# Minibinder mutations against a protein-L-isoaspartate O-methyltransferase

The target was a protein-L-isoaspartate O-methyltransferase family protein from Rhizobiaceae.

Target sequence: MTDLINVGSGDVVLEIGTGSGYQAAVLSPIATKVYSIEIIPDLGKRAAARLAEFRFDNVEVKVGDGYHGWPAHAPFDGIVVTAAASHIPPPLIEQLAKGGRMVVPVGGPFGTQVEKRGDGSITTRQLLPVSFVPLRGGRTR

Starting minibinder: MSKRERLIRVAKFLLEEGPPEQRDFVESLLKALEEEDDEGFIEILRNPKPADYIPGFRQLAVLIQ

The predicted pose of the binder on its target:
Amino acid sequence: MTDLINVGSGDVVLEIGTGSGYQAAVLSPIATKVYSIEIIPDLGKRAAARLAEFRFDNVEVKVGDGYHGWPAHAPFDGIVVTAAASHIPPPLIEQLAKGGRMVVPVGGPFGTQVEKRGDGSITTRQLLPVSFVPLRGGRTR
Amino acid sequence: MSKRERLIRVAKFLLEEGPPEQRDFVESLLKALEEEDDEGFIEILRNPKPADYIPGFRQLAVLIQ
């Protein structure tokens, strides 16, 4: 999911569903800032402490309901949603920056990618099971 | 902090906090990083088993370049 939001240096990322913090740890060296929301208080507190212990200093964890995003730090260049959802939350679409991408677990086992274009319009596509197909022609050889 | 040092830090975190079924895969990545074997690191990332998938690791490979 992180690969598909195409985050780079200069980017601000929102993650919905911190868990143990492992995805946030992967995002940390890629992005300028990572904001992560975890609905389970003890899980979020532990993840924040472990991320700090390993010096992932550009990660900020909040305990709360991620459906409404994190407006104080919006817009986000990338949004990764790991929580189950019946639809794409409208507040996350609103908080997605122009040119930004979001991956949500809607429309199949691999989820959907949402892109906000420069004019503010939205495009979506279903994700493919690339994790089960050997990389072909990645580094040429 | 160097790009390699940042990747080593991520790999160590994943060993402790990641799924147990990925431990061998992440240990192989960490070994390649610590030995400065950039070609080995990229080769490991190129051919993961389904259980070894770690979202975002391909983007991390860019940091070695």
């Amino acid at each position: 999911m992180t690969d598909l939001i195409n985050v780079g240096s200069g980017d601000v990322v929102l993650e919905i569903g911190t868990g143990s913090g492992y995805q946030a740890a992967v995002l940390s060296p890629i992005a300028t800032k990572v904001y992560s929301i975890e609905i389970i208080p003890d899980l979020g507190k532990r993840a924040a402490a472990r991320l700090a212990e390993f010096r992932f200093d550009n990660v900020e964890v909040k305990v709360g309901d991620g459906y409404h995003g994190w407006p104080a730090h919006a817009p986000f260049d990338g949004i990764v949603v790991t929580a189950a959802a019946s639809h794409i939350p409208p507040p996350l679409i609103e908080q997605l920056a122009k040119g930004g991408r979001m991956v949500v677990p809607v429309g199949g086992p691999f989820g959907t990618q949402v892109e906000k274009r420069g004019d503010g319009s939205i495009t979506t596509r279903q994700l493919l099971p690339v994790s089960f197909v050997p990389l072909r022609g990645g580094r040429t050889r | 902090m160097s790009k390699r040092e940042r990747l080593i830090r991520v790999a160590k975190f994943l060993l402790e906090e990641g799924p147990p079924e990925q431990r061998d895969f992440v240990e192989s990545l960490l070994k390649a990083l610590e030995e400065e074997d950039d070609e080995g690191f990229i080769e490991i990332l190129r051919n993961p088993k389904p259980a070894d998938y770690i979202p975002g690791f391909r983007q991390l490979a860019v940091l070695i370049q």

All structures, and every gain, loss or lack of effect, were computed rather than measured.

## p.Phe13Tyr/p.Glu17Pro

In the binder's first helix, Phe13 lay against target Gly21, Tyr22, Ala25, Arg50, Leu51, Phe54 and Phe56, while Glu17 formed salt bridges with target Arg46 and Arg50. The variant was predicted to bind worse, and the starting design remained the template. Tyr13 hydrogen-bonded to the target's Ser20 backbone but left Tyr22, and Pro17 made no salt bridges. Either a hydroxyl in a largely nonpolar site or a helix-disturbing proline could have been responsible.

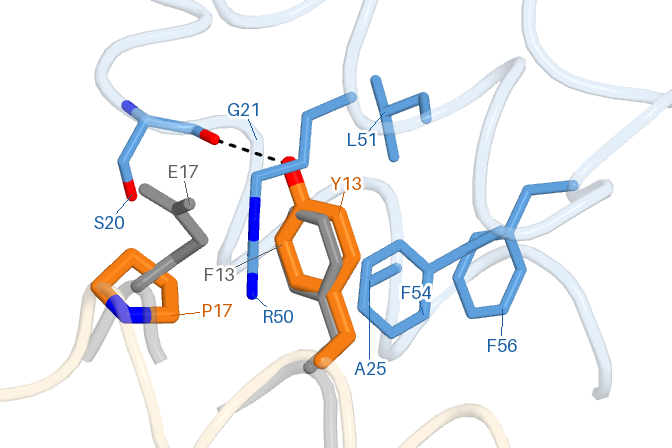
Mutations p.Phe13Tyr/p.Glu17Pro near target Ser20, Arg50, Phe54 and Phe56, with old side chains gray, new ones orange and target residues blue. Dashes in these pictures mark polar contacts in a single prediction; the text goes by what most predictions agree on, which may be fewer bonds.

## p.Gln59Arg

Gln59, in the binder's fourth helix, touched target Asp3 and Ile30 and hydrogen-bonded to the Val7 backbone. Predicted binding was unchanged, so the template stood. Arginine kept the packing without the hydrogen bond, suggesting that this bond was dispensable.

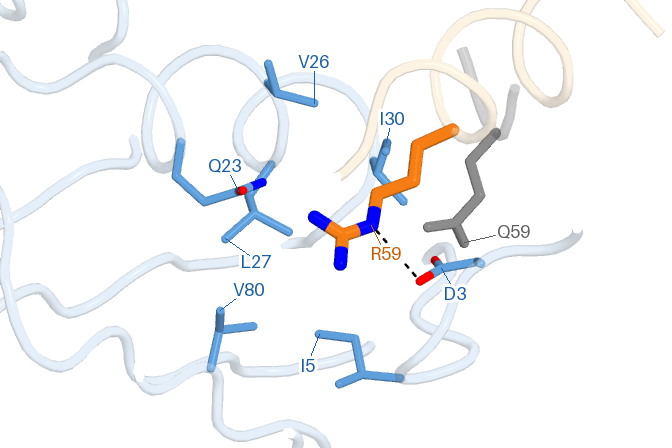
Mutation p.Gln59Arg with target Asp3, Val26 and Ile30.

## p.Pro50Tyr

The binder's loop residue Pro50 had no persistent contact with the target. Tyrosine was computed to be neutral and was not retained. It found no partner either, and the loss of a backbone hydrogen bond from binder Pro55 to target Gln23 carried no evident cost.

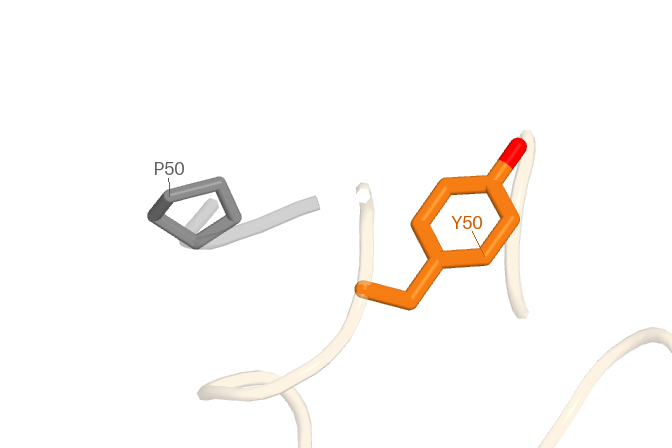
Mutation p.Pro50Tyr, with the old binder overlaid on the new pose and no target residue close enough to draw.

## p.Gln65Ile

Gln65 ended the binder chain and made no stable target contact. The mutation was expected neither to help nor to hurt, and was set aside. Isoleucine also stayed unengaged, so its added hydrophobicity probably had nothing to act on.

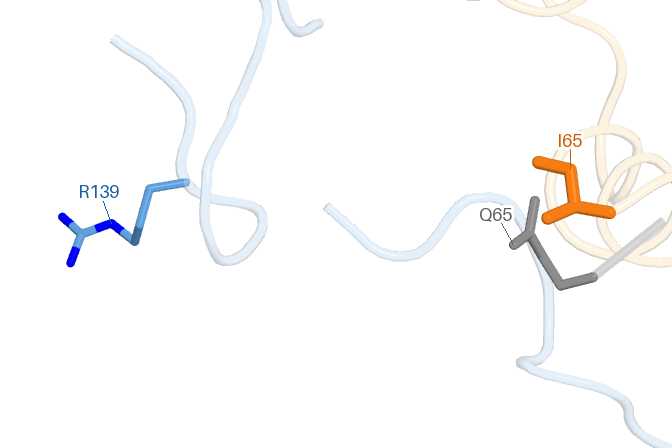
Mutation p.Gln65Ile with target Arg139.

## p.Val10Pro

From the first helix, binder Val10 rested on target Ala25, Val26, Pro29 and Phe56. Proline reduced predicted binding and was dropped. It reached Pro29 and Phe56 but no longer Ala25 or Val26. Poorer packing and the loss of a helical backbone NH probably outweighed a new hydrogen bond from binder Arg6 to the target's Pro29 backbone.

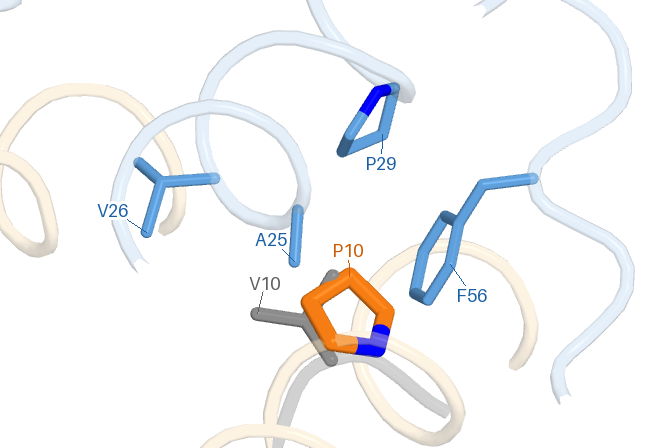
Mutation p.Val10Pro with target Ala25, Val26, Pro29 and Phe56.

## p.Leu14Gly/p.Arg58Gln

Binder Leu14, in the first helix, contacted target Tyr22 and Val26; Arg58, in the fourth, only grazed target Leu135. This variant was predicted to bind better and became the template.

Neither new residue made more than glancing contact, but the binder's loop gained packing: Tyr53 on target Phe132, Ile54 on Gln23 and Pro55 on Val80. Removing bulk may have let the loop settle against the target, although neither mutation could be credited separately.

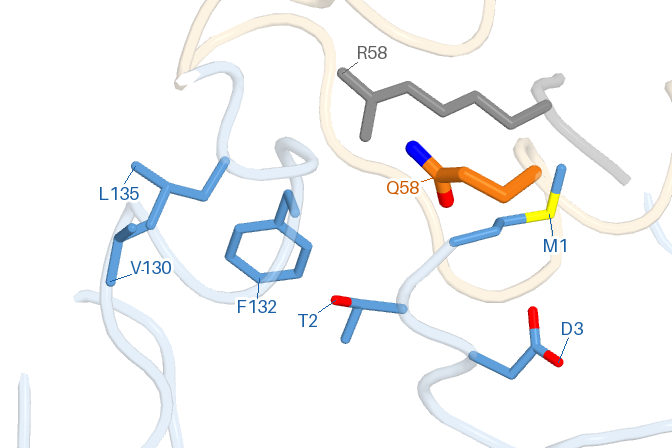
Mutation p.Arg58Gln with target Met1, Asp3, Phe132 and Leu135.

## p.Leu60His

In the new template, Leu60 of the fourth helix leaned on target Val26 and Ile30. Histidine was computed to be favorable and was carried forward. It packed against target Val26 and Pro29 and hydrogen-bonded to the Val26 backbone, while binder Leu7 also reached Pro29. The imidazole probably suited this spot because it could both cover nonpolar surface and satisfy a backbone polar group.

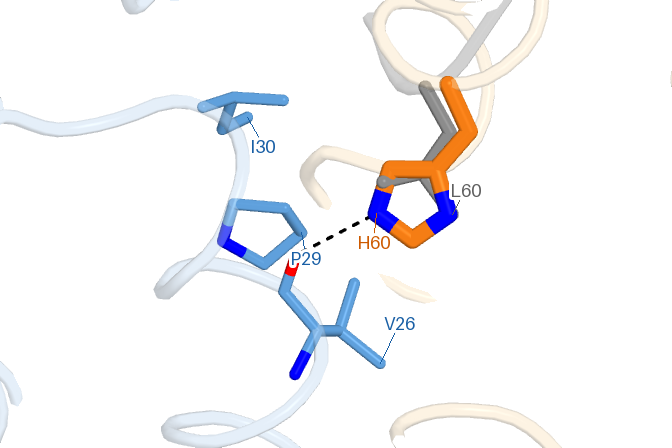
Mutation p.Leu60His with target Val26, Pro29 and Ile30.

## p.Leu63His

One helical turn further along, binder Leu63 covered target Pro29 and Ile30. Predicted binding was sharply reduced, and leucine stayed. His63 touched only Ile30 and gained no hydrogen bond. Binder Leu7 also lost target Pro29, and Ile54 and Pro55 lost their packing on target Gln23. Unlike at position 60, the polar ring apparently had no partner to compensate for poorer nonpolar contact.

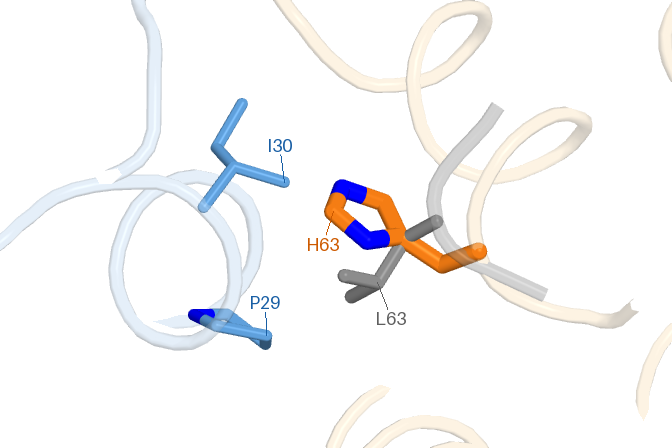
Mutation p.Leu63His with target Pro29 and Ile30.

## p.Ile54Ser/p.Gln59Lys

The binder's loop residue Ile54 sat against target Tyr22, Gln23 and Val26. Binder Gln59 hydrogen-bonded to target Asp3 and the Val7 backbone, and touched Ile30. The pair was expected to hurt greatly and was discarded.

The binder shifted, and neither new residue held a lasting contact. Since arginine had been tolerated at position 59 in an earlier template, the loss of isoleucine's hydrophobic bulk was a plausible cause, but it was not isolated.

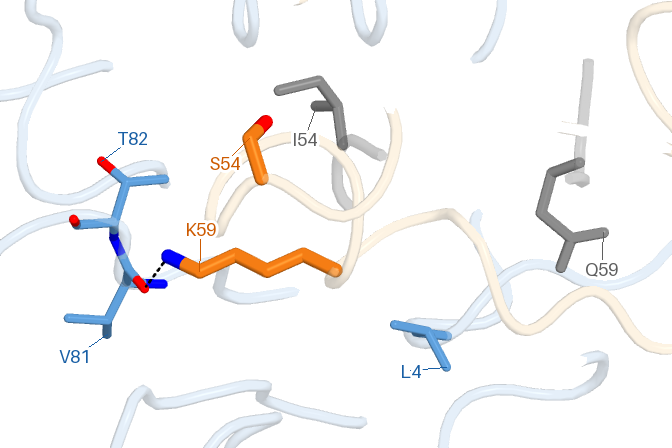
Mutations p.Ile54Ser/p.Gln59Lys with target Leu4, Val81 and Thr82, the old binder overlaid on the new pose.

## p.Phe57Ile

Phe57, early in the binder's fourth helix, packed against target Val26. Isoleucine improved predicted binding and entered the template. It preserved that contact, and its backbone hydrogen-bonded to target Asp3. Binder Tyr53 also gained packing and a hydrogen bond with Asp3, although binder Gln22 lost its bond to target Tyr22. The smaller side chain may have allowed a closer fit to the target's N-terminal segment.

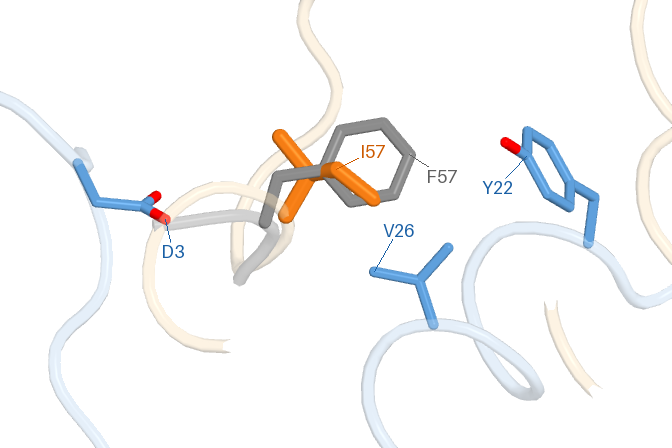
Mutation p.Phe57Ile with target Asp3, Tyr22 and Val26.

## p.Glu17Leu

Binder Glu17 paired with target Arg46 and Arg50, and its backbone hydrogen-bonded to Ser20. The variant was predicted to bind about as well as the template, which was kept. Leucine preserved the backbone bond and lay against Arg50. The salt bridges thus seemed replaceable, making their loss alone an unlikely explanation for the earlier p.Phe13Tyr/p.Glu17Pro result.

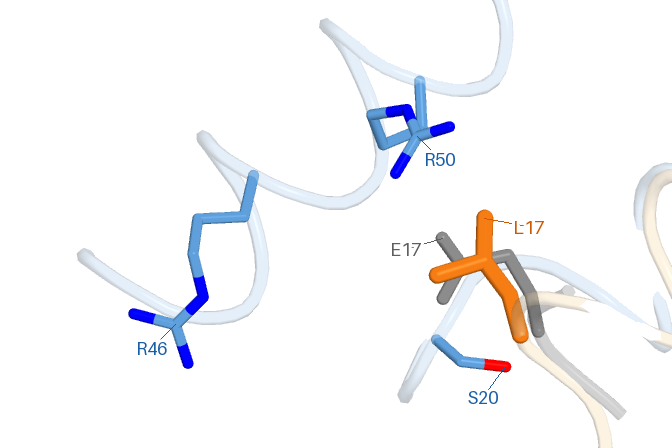
Mutation p.Glu17Leu with target Ser20, Arg46 and Arg50.

## p.Leu7Ile/p.Arg9Glu

In the first helix, binder Leu7 touched target Pro29. Binder Arg9 hydrogen-bonded to the backbone of target Phe54 and Arg55 and rested on Arg55 and Phe56. The combination was computed to be highly unfavorable and was abandoned. No reliable binding arrangement emerged, so new contacts could not be assigned. Glutamate cannot donate hydrogen bonds to backbone carbonyls as arginine does, which offered one possible explanation.

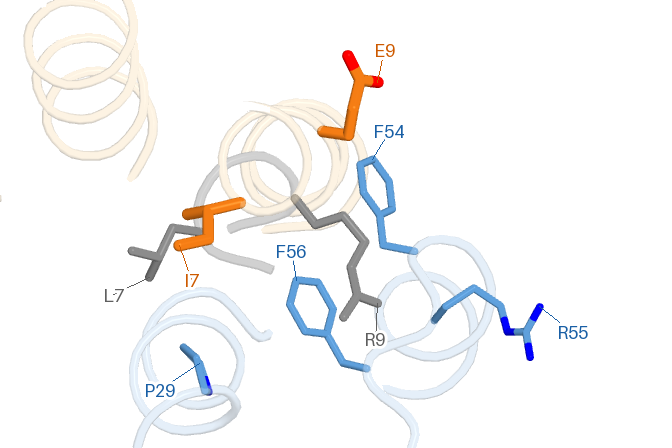
Mutations p.Leu7Ile/p.Arg9Glu, overlaid on the earlier design's pose, with target Pro29, Phe54, Arg55 and Phe56.

## p.Pro55Ile

Pro55, in the binder's loop, contacted target Gln23 and Val80, with a backbone hydrogen bond to Gln23. Predicted binding held level, and proline was retained. Isoleucine kept the bond and packed against target Ile5, Val80 and Val103, but binder Tyr53 lost its hold on target Asp3. The gain and loss may have cancelled.

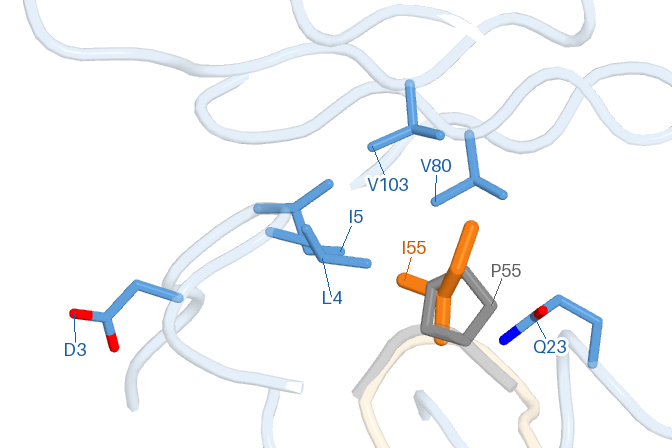
Mutation p.Pro55Ile with target Ile5, Gln23, Val80 and Val103.

## p.Leu7Ile

This variant changed only binder Leu7, the first-helix neighbor of target Pro29. The mutation was computed to be neutral and was not adopted. Both Ile7 and binder His60 lost contact with Pro29, apparently at little cost. This pointed to p.Arg9Glu, alone or in combination, as the source of the earlier pair's large predicted loss.

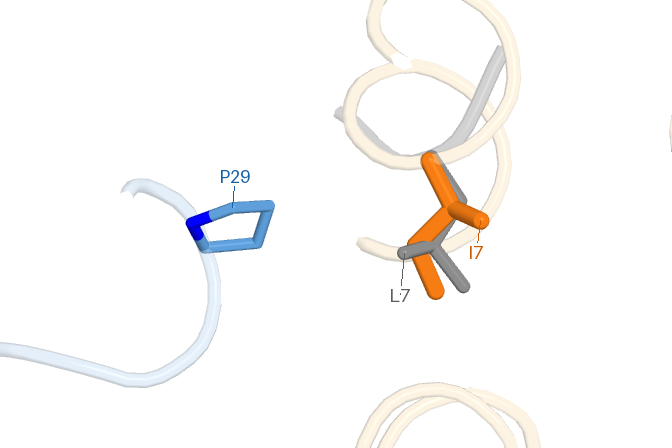
Mutation p.Leu7Ile with target Pro29.

## p.Leu63Phe

Binder Leu63 still lay across target Pro29 and Ile30. Phenylalanine left predicted binding essentially unchanged, and the template stood. Its ring maintained both contacts, suggesting that histidine's difficulty here had been polarity rather than size.

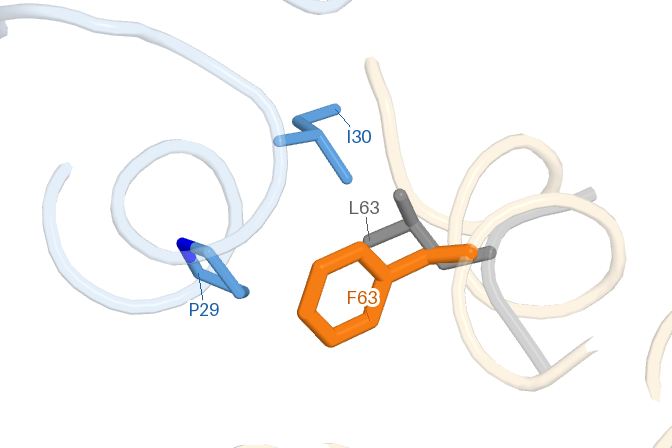
Mutation p.Leu63Phe with target Pro29 and Ile30.

## p.Arg46Leu/p.Tyr53Met

Arg46, in the binder's third helix, had no regular target partner. The binder's loop residue Tyr53 packed against target Asp3, Leu4 and Phe132, hydrogen-bonding to Asp3 and the Leu4 backbone. Together the mutations were expected to hurt, and neither was kept.

Leu46 merely brushed target Pro134, Met53 retained only Phe132, and binder Ile54 lost target Gln23. The missing tyrosine ring and hydroxyl were the likelier cause, though the mutations were not separated.

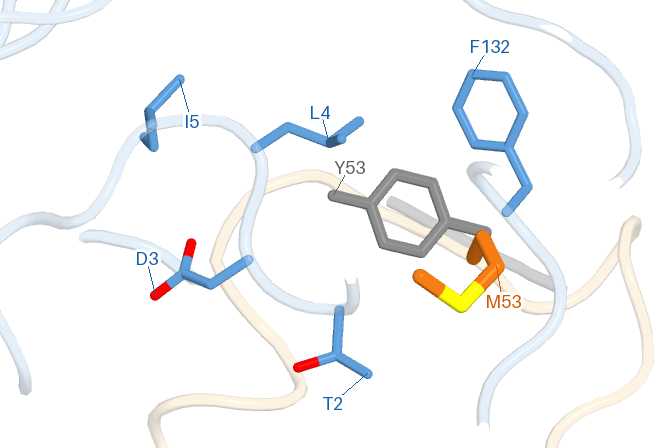
Mutation p.Tyr53Met with target Asp3, Leu4 and Phe132.

## p.Glu16Leu

Glu16, in the binder's first helix, formed a salt bridge with target Arg50 and lay against Phe54. With leucine, predicted binding was about the same, so glutamate remained. Leu16 gave up the salt bridge but still covered Phe54, implying that the charge was not essential.

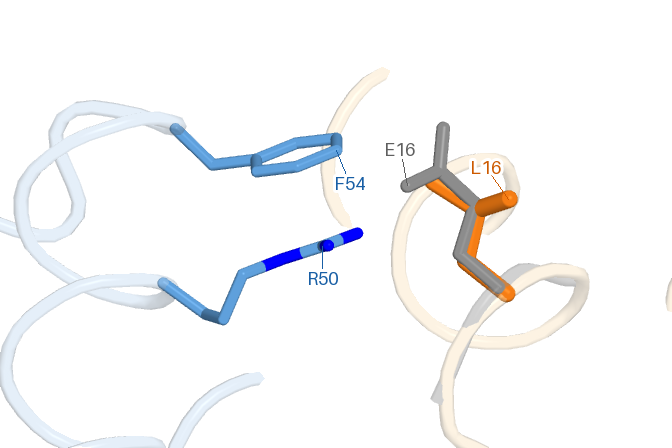
Mutation p.Glu16Leu with target Arg50 and Phe54.

## p.Glu16Gly

Glycine removed the binder side chain that spanned target Arg50 and Phe54. This variant was predicted to bind far worse and was rejected. Gly16 made no sustained contact, the binder moved, and binder Arg9 lost its hydrogen bond to the target's Phe54 backbone. Given that leucine was tolerated, the likely cause was lost packing on Phe54, glycine's weak helix propensity, or both.

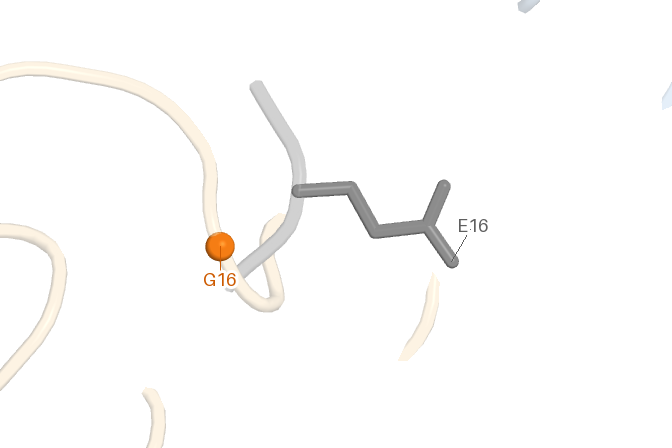
Mutation p.Glu16Gly, with the old binder overlaid on the new pose and no target residue close enough to draw.

## The design with p.Leu14Gly/p.Phe57Ile/p.Arg58Gln/p.Leu60His

The best design carried these four mutations. It was predicted to bind far better than the starting minibinder, with a confidently modelled interface.

Final sequence: MSKRERLIRVAKFGLEEGPPEQRDFVESLLKALEEEDDEGFIEILRNPKPADYIPGIQQHAVLIQ

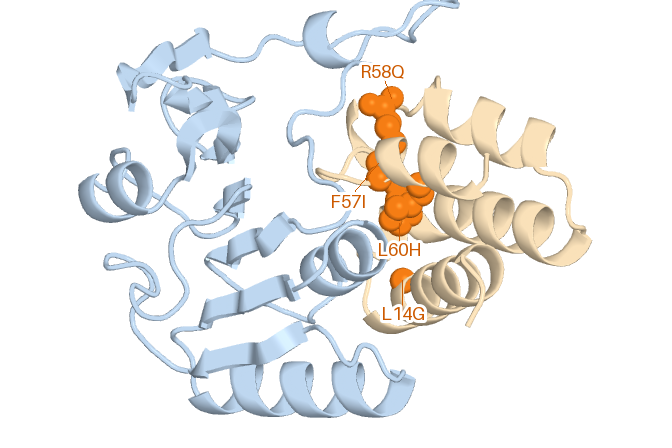
The final complex, with the target pale blue, the binder pale orange and side chains that differ from the start as orange spheres.

## What the predictions favored for this target

The predictions favored nonpolar coverage of the target helix bearing Tyr22, Ala25, Val26, Pro29 and Ile30. Binder Val10, Phe13, Ile54 and Ile57 supplied it, along with leucine or phenylalanine at position 63. Phe13 also reached target Phe54 and Phe56, and position 16 needed a side chain able to cover Phe54, whether glutamate or leucine.

Polar groups appeared most useful where they met the target's backbone or Asp3. Binder Arg9 bonded to the backbone at target Phe54 and Arg55, His60 at Val26, and Tyr53 at Leu4. Target Asp3 engaged both Tyr53 and the binder backbone from Gly56 to Gln59. Glycine at binder position 14 and glutamine at 58 were favored as a pair, while the salt bridges from positions 16 and 17 were individually replaceable.

The predictions argued against proline at binder position 10, glycine at 16 and histidine at 63. Glutamate at 9 was strongly suspect, and serine at 54, methionine at 53 and proline at 17 also warranted caution, although each of these appeared only alongside another mutation.